A methionine lies in the middle of a run of nonpolar residues on one strand of our target, an Sm domain-containing protein from Saccharomycetales. That strand, its neighbours and a nearby helix form the site for a helical minibinder of 69 residues.

Target sequence: MSEEIVEQPILPLEIIDKSVGNKVKVLMTSDKEFYGKLIGFDDYVNMVLEDVVEIDNEGTKSDPVKKMLLNGGHVAMIIPDVVA

Starting binder: SKEEEEIIKEILELMKEIDPKLYKIFKKEVEKGNVDVDIAFFIAHKYAKKNGREKDIEKIYEKWKKLKQ

The predicted pose of the binder on its target:
């Protein structure tokens, strides 16, 4: 399906949709941070990331994970436009 | 921008009233200069709605829309 969603009345999700295919940092309410490529998300902000590095609340980086599903109910902030 | 920073500050104050734990995470990223206004609204709107504060976030959103013109 190729129809673009350009104008939505009160829906700020367009910005996140534009980030699909790009690196993002996702901050969780647990203070954990995930850095990876955003592959997709749904209306509840559940997200699939690729090539994911987790950074804990002390700054410790995990080994990379190929793919990860993040629970949107625990998302505190999304930072697009991250540089590798 | 200064306008974006002011809007983010207003969002931050609302989040402080709604969820102090989320506020701390927001504040940390604001201090780094890492917060995108549109995404801040997306997240804040979700939590404001959940906590009965949708009117307050919509007020801030209308202000931002005027600055964006």
């Amino acid at each position: 399906m190729s129809e673009e969603i350009v104008e939505q009345p009160i829906l700020p999700l367009e910005i996140i949709d534009k980030s699909v295919g790009n690196k993002v940092k996702v901050l969780m309410t647990s203070d954990k941070e995930f850095y990876g490529k955003l592959i997709g998300f749904d209306d509840y902000v559940n997200m699939v990331l690729e090539d994911v590095v987790e950074i804990d609340n002390e700054g410790t980086k995990s080994d990379p994970v190929k793919k990860m599903l993040l629970n949107g109910g625990h998302v505190a902030m999304i930072i697009p436009d991250v540089v590798a | 921008s200064k306008e974006e920073e002011e809007i983010i500050k207003e969002i931050l104050e609302l989040m402080k009233e709604i969820d102090p734990k989320l506020y701390k995470i927001f504040k940390k990223e604001v201090e780094k200069g890492n917060v995108d206004v549109d995404i801040a609204f997306f997240i804040a709107h979700k939590y404001a709605k959940k906590n009965g504060r949708e009117k307050d976030i919509e007020k801030i959103y209308e202000k931002w829309k005027k600055l964006k013109q």

Every structure and outcome here is a computed prediction, untested by experiment. The methionine is target M77. At the start, the binder's second helix lies against target L27, T29, A76 and M77, while its third reaches target L13, I15, I16, V45 and I78. Each round makes mutations in the reference, the best binder so far, and they carry forward only if the variant becomes the new reference.

Round 1. What do F26L, E29Q and I43F do together?

Prediction: The variant is a poorer predicted binder. In the reference, binder F26 rests on target M77, E29 on target L27, and I43 only grazes target V75 through I78. The variant cannot be placed reliably, so its contacts cannot tell us which mutation is responsible.

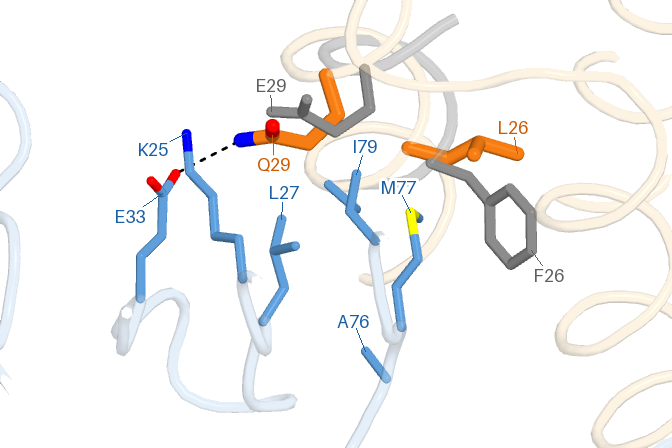
Binder E29Q and F26L, with old side chains in gray and new ones in orange, near target L27, E33 and M77 in blue. The close-ups each come from a single predicted structure, whose polar contacts are dashed; only those that persist from model to model count as bonds in the text.

Round 2. How about I25E with D36Y?

Prediction: Predicted binding is reduced. Binder I25 sits against target L27, T29 and A76, whereas loop residue D36 hardly meets the target. A charge may be unwelcome on that largely nonpolar patch, but the variant's position is too uncertain to confirm it.

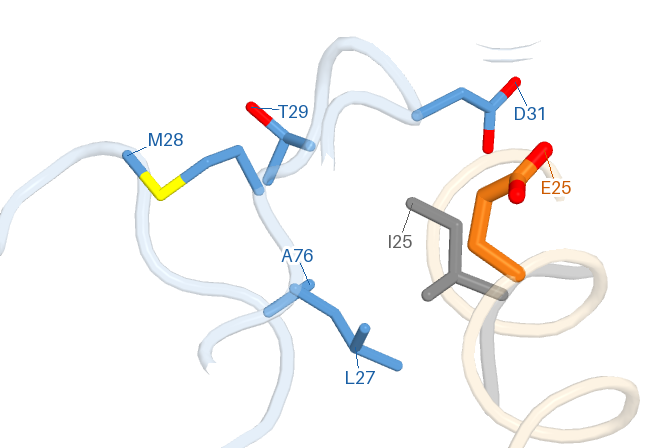
Binder I25E, laid onto the earlier design's pose, with target L27, T29 and A76.

Round 3. Suppose we make I25R, F42W and Y47H?

Prediction: These mutations are predicted to destabilize the complex. Besides I25, they replace binder F42, which lies on target L13, I16 and V45, and binder Y47, which hydrogen-bonds to the backbone of target V75. No dependable arrangement emerges to separate their effects.

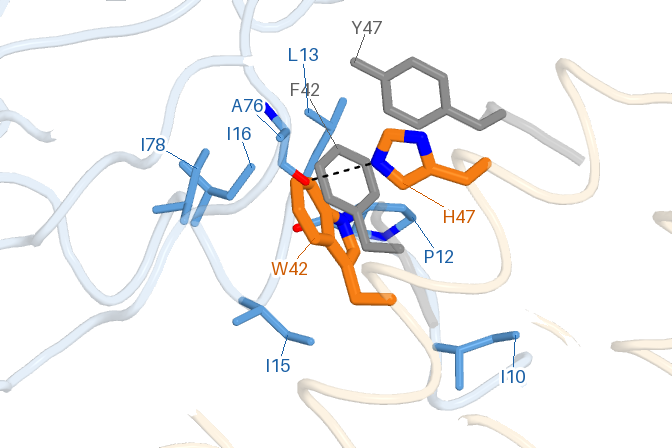
Binder F42W and Y47H with target L13, I16, A76 and I78.

Round 4. What would you expect from L22F, V35R and A40L?

Prediction: This is a poorer predicted binder, so the starting design remains the reference. There, binder L22 touches target A76 and binder V35 touches target M77, while A40 has no consistent partner. Added bulk or charge could disturb the fit, though the variant's placement is again unresolved.

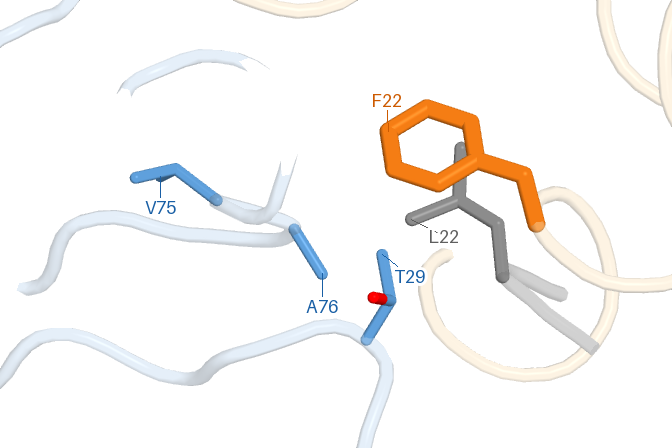
Binder L22F beside target T29, V75 and A76.

Round 5. Where do K21T, F41L and I43F take us?

Prediction: Predicted binding is greatly improved, and this becomes the reference. Where I43 only brushed the strand, binder F43 settles against target V45, V75, A76, M77 and I78, suggesting that the ring fills a nonpolar hollow. Binder L41 picks up target L11, and T21 just reaches target T29. The three share the credit here. Recall that I43F also appears in round 1, so the accompanying mutations matter.

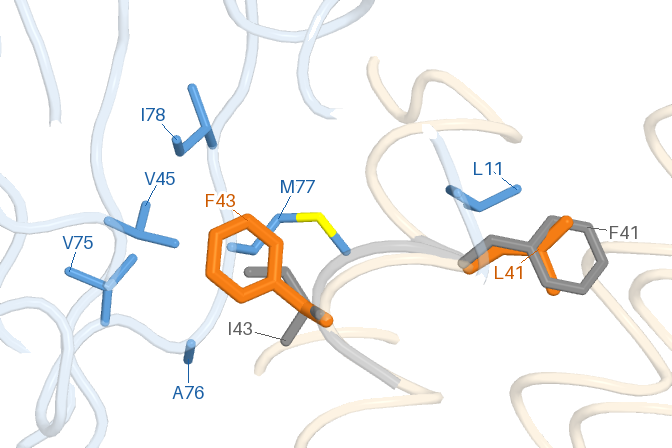
Binder I43F and F41L with target L11, V45, M77 and I78.

Round 6. What follows from V35L, D36L and F43I?

Prediction: The result is a poorer predicted binder. Binder L35 and L36 meet target M77 and P80 respectively, but I43 gives up target V45, V75 and I78. The gains in the loop apparently do not make up for the missing ring.

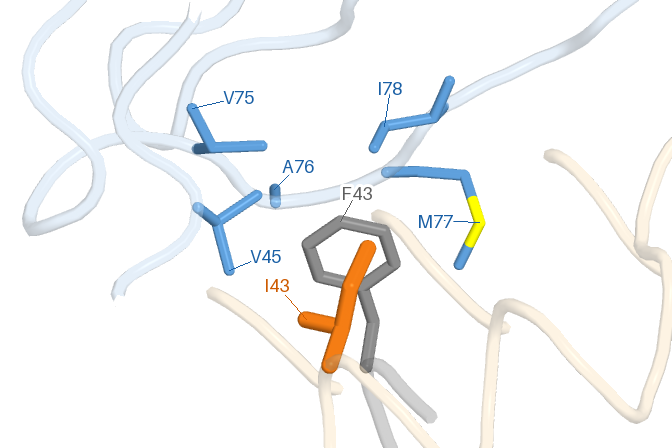
Binder F43I with target V45 and V75 through I78.

Round 7. How does the binder respond to K24R and F26Y?

Prediction: It becomes a better predicted binder and our new reference. Binder R24 forms a salt bridge with target D31, where lysine had no lasting contact, although binder K28 loses its own bridge to that aspartate. Binder Y26 stays on target M77 and adds a hydrogen bond to the backbone of target A76, something a hydroxyl makes possible. Either new polar contact could be helping.

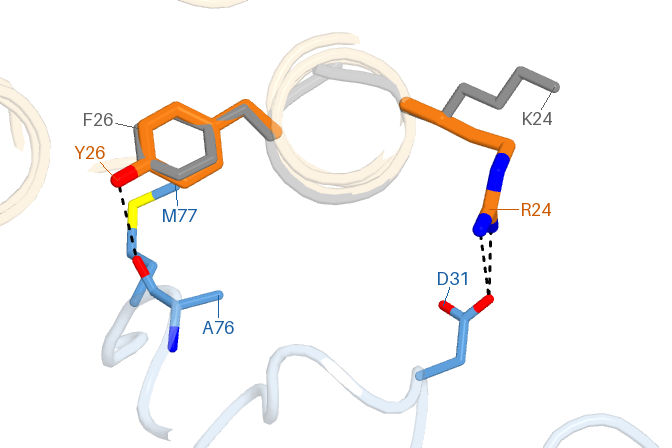
Binder F26Y and K24R with target D31, A76 and M77.

Round 8. What does D36E do alone?

Prediction: Predicted binding is essentially unchanged, and D36 stays. The longer binder acid still touches target P80 but drops the salt bridge that D36 makes with target K18. That bridge seems to contribute little here.

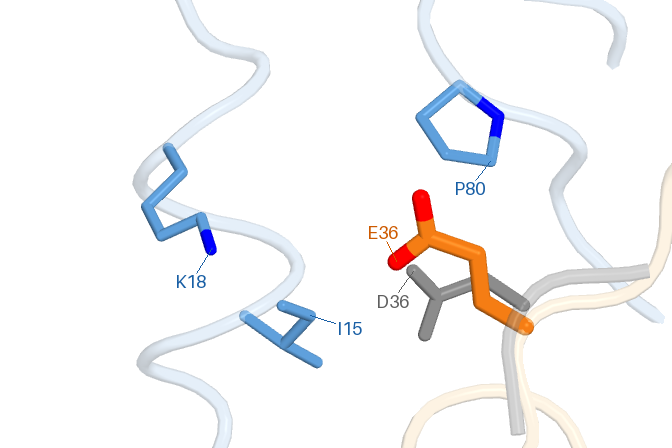
Binder D36E near target I15, K18 and P80.

Round 9. And if we make I25L and L41M?

Prediction: The variant is about as good a predicted binder as the reference, which stands. Binder L25 keeps target T29 and D31 while releasing L27 and A76, and binder M41 covers target L11 as leucine did. Both positions appear to accept another nonpolar side chain of similar size.

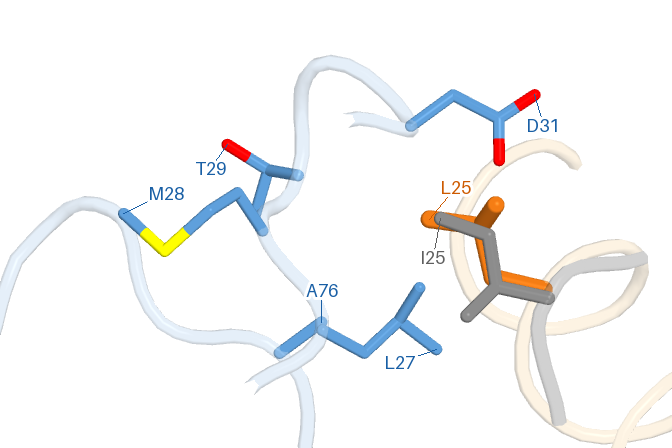
Binder I25L with target L27, T29, D31 and A76.

Round 10. What comes of R24K, D38Y and F43P?

Prediction: Predicted binding is sharply reduced. Binder Y38 adds target P12, but K24 loses the bridge to target D31, and P43 retains only target A76 and M77. Proline lacks both the reach of phenylalanine and a backbone NH, so it may leave the hollow empty and strain the third helix too.

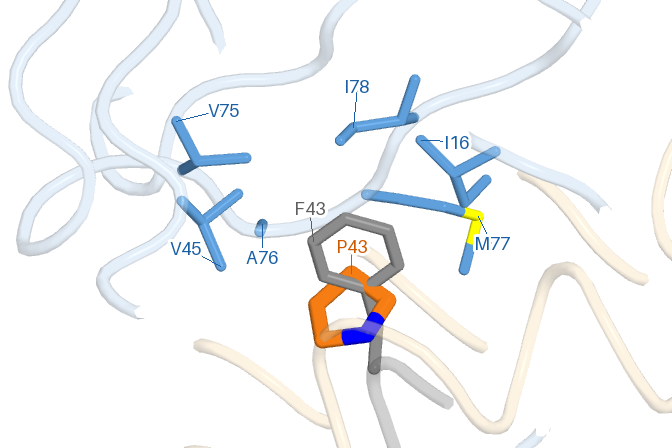
Binder F43P with target I16, V45 and V75 through I78.

Round 11. How do N34D and F43V fare?

Prediction: The pair is predicted to destabilize the complex severely. Binder D34 touches target I79 just as asparagine did, whereas V43 reaches only target A76. The shrunken contact at 43 is the likelier cause, though the new charge may contribute.

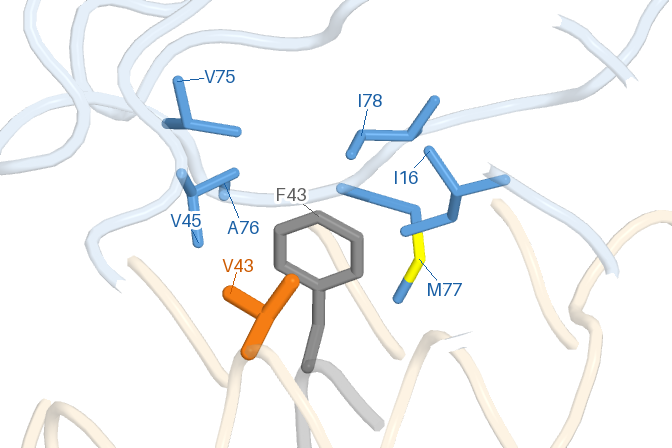
Binder F43V with target I16, V45, A76 and I78.

Round 12. What happens with I25K, E29W and N34L?

Prediction: We get a far poorer predicted binder. Binder W29 spreads over the target's strands and hydrogen-bonds to target E33, the new lysine hydrogen-bonds to target N57 and the D31 backbone, and binder L34 keeps target I79. Yet the whole binder shifts, taking Y26 off target A76 and D38 off target I15. The new contacts seem to come at the expense of a better overall fit.

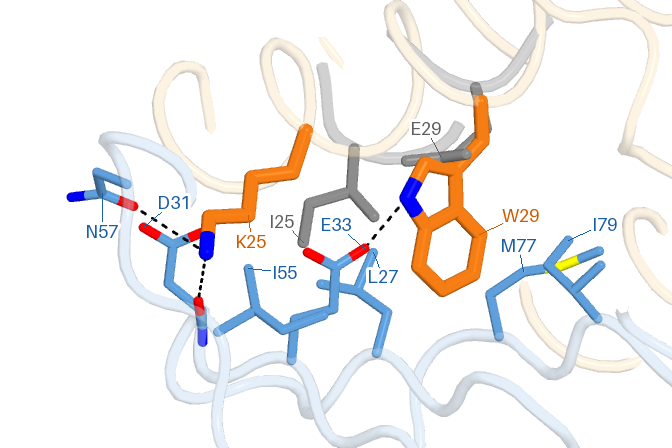
Binder E29W and I25K with target L27, D31, E33 and N57.

Round 13. What is the effect of E10D, T21K and R24K?

Prediction: Predicted binding holds about level, and the reference is kept. Binder position 10 makes no regular contact with either acid, and K21 only skims target T29 and S30. The bridge from binder R24 to target D31 goes, but binder K28 takes it up, which may compensate.

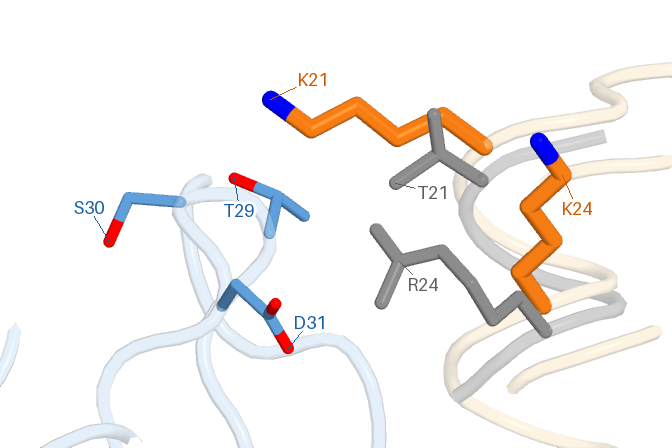
Binder T21K and R24K near target T29, S30 and D31.

Round 14. What about L22M by itself?

Prediction: It is predicted to destabilize the complex. Either side chain touches target A76, so the local contact does not explain the result. Elsewhere, binder V35 leaves target M77 and binder L41 leaves target L11, hinting that the branched leucine helps seat the binder.

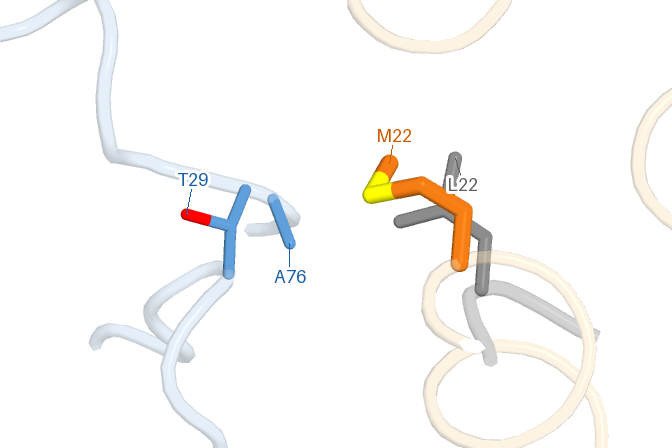
Binder L22M beside target T29 and A76.

Round 15. How does D38E compare with the reference?

Prediction: Predicted binding is improved, and the mutation carries forward. Binder E38 keeps target I15 and extends to target L11, which binder F42 releases, while binder K49 gains a salt bridge with target E7. The extra methylene probably supplies useful reach. The same substitution makes little difference at position 36, so its value depends on the surroundings.

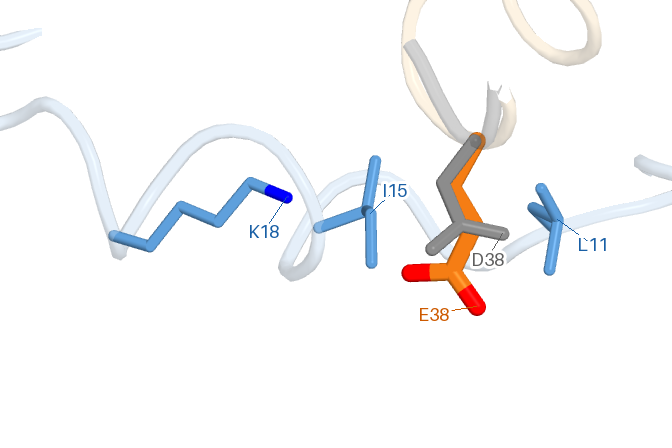
Binder D38E with target L11, I15 and K18.

Round 16. What would you guess for L22S with I39Y?

Prediction: This is a much poorer predicted binder. Binder S22 has only a faint hold on target A76. Binder Y39 keeps target I78 and P80 and adds hydrogen bonds to target S19 and the I15 backbone, but salt bridges to target E33 and K18 disappear. Losing the leucine, wedging a ring against the target's helix, or both could be to blame.

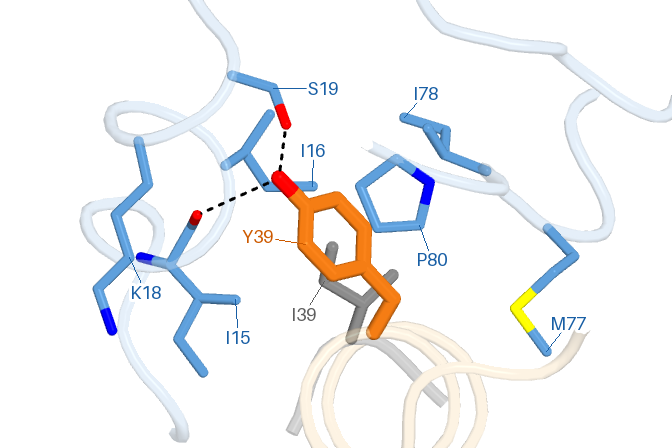
Binder I39Y with target I15, S19, I78 and P80.

Round 17. Suppose R24K is paired with F43M?

Prediction: Predicted binding is greatly reduced. Binder K28 again replaces R24 at target D31, while binder M43 keeps target V45, V75 and M77 but misses I16, A76 and I78. Since R24K is tolerated in round 13, suspicion falls on the methionine.

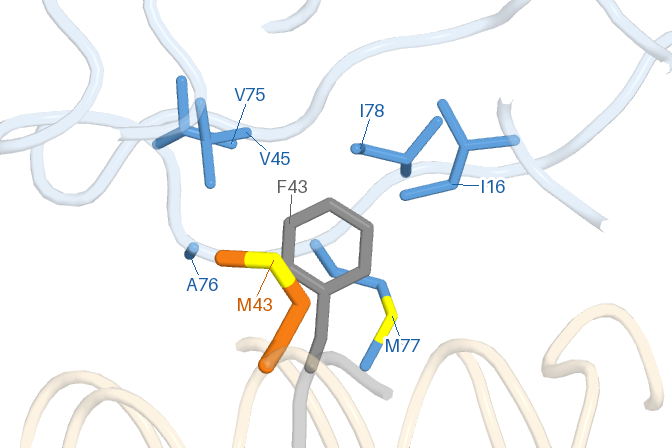
Binder F43M with target I16, V45 and V75 through I78.

Round 18. What do E29Y, N34L and Y47W bring?

Prediction: Together they are predicted to stabilize the complex, giving a new reference. Binder E29 had a salt bridge with target K25 but sat near the like charge of target E33. Y29 hydrogen-bonds to both and lies on target L27 and I79, plausibly relieving the repulsion. Binder W47 bonds to the backbone of target A76 where tyrosine used V75, and binder L34 loosens the contact with target I79. No single mutation can claim the gain.

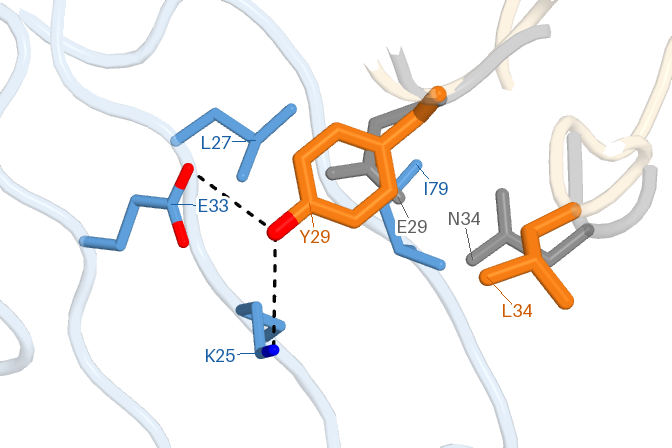
Binder E29Y and N34L with target K25, L27, E33 and I79.

Round 19. What does F43M do on its own?

Prediction: It makes a far poorer predicted binder, so F43 stays. Binder M43 holds only target V75 and M77, and the hydrogen bonds from binder Y29 to target K25 and from binder W47 to target A76 are lost. With the mutation isolated, we can infer that being nonpolar is not enough here: a slim, flexible chain does not replace the broad ring.

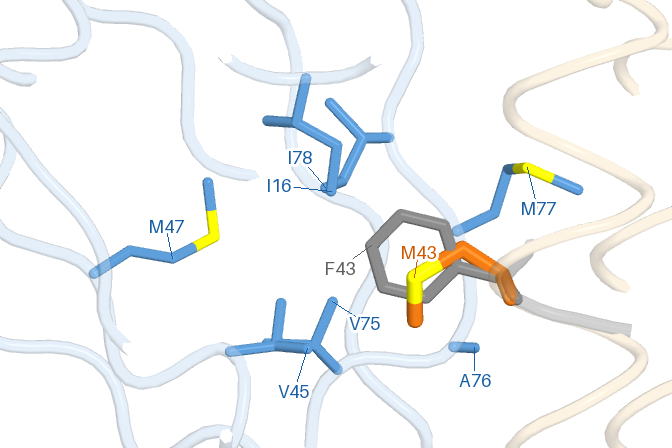
Binder F43M with target I16, V45, M47, V75 and M77.

The best design overall is that of round 18, a far better predicted binder than the start, with a confidently modelled interface. It carries K21T, K24R, F26Y, E29Y, N34L, D38E, F41L, I43F and Y47W.

Final binder: SKEEEEIIKEILELMKEIDPTLYRIYKKYVEKGLVDVEIALFFAHKWAKKNGREKDIEKIYEKWKKLKQ

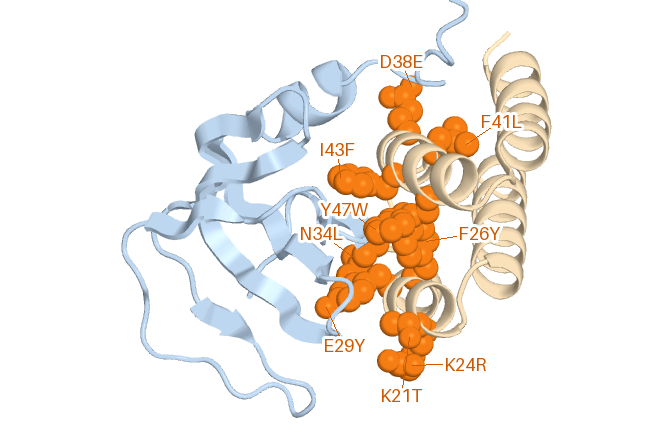
The whole final complex, with the target in pale blue, the binder in pale orange and side chains that differ from the start as orange spheres.

So what does this target want? Above all, the predictions favor phenylalanine at binder position 43, set against target I16, V45 and V75 through I78. Around it they favor aromatic side chains that can also hydrogen-bond: binder Y26 and W47 to the backbone of target A76, and binder Y29 to target K25 and E33. Each of those arrives with other mutations, so its individual worth is less certain.

Toward the target's helix, the predictions prefer glutamate to aspartate at binder 38, with nonpolar binder I39, L41 and F42 covering the adjoining surface. On the strand side, they favor leucine at binder 22 and accept isoleucine or leucine at 25. Target D31 can take its positive partner from either binder R24 or K28.

The predictions argue against smaller or more flexible side chains at binder 43 and against methionine at 22. More tentatively, since these come only in combinations, they disfavor a charge at 25, serine or phenylalanine at 22, and tyrosine at 39. Throughout, they favor added contacts that leave the binder's seat on the strand around target M77 intact.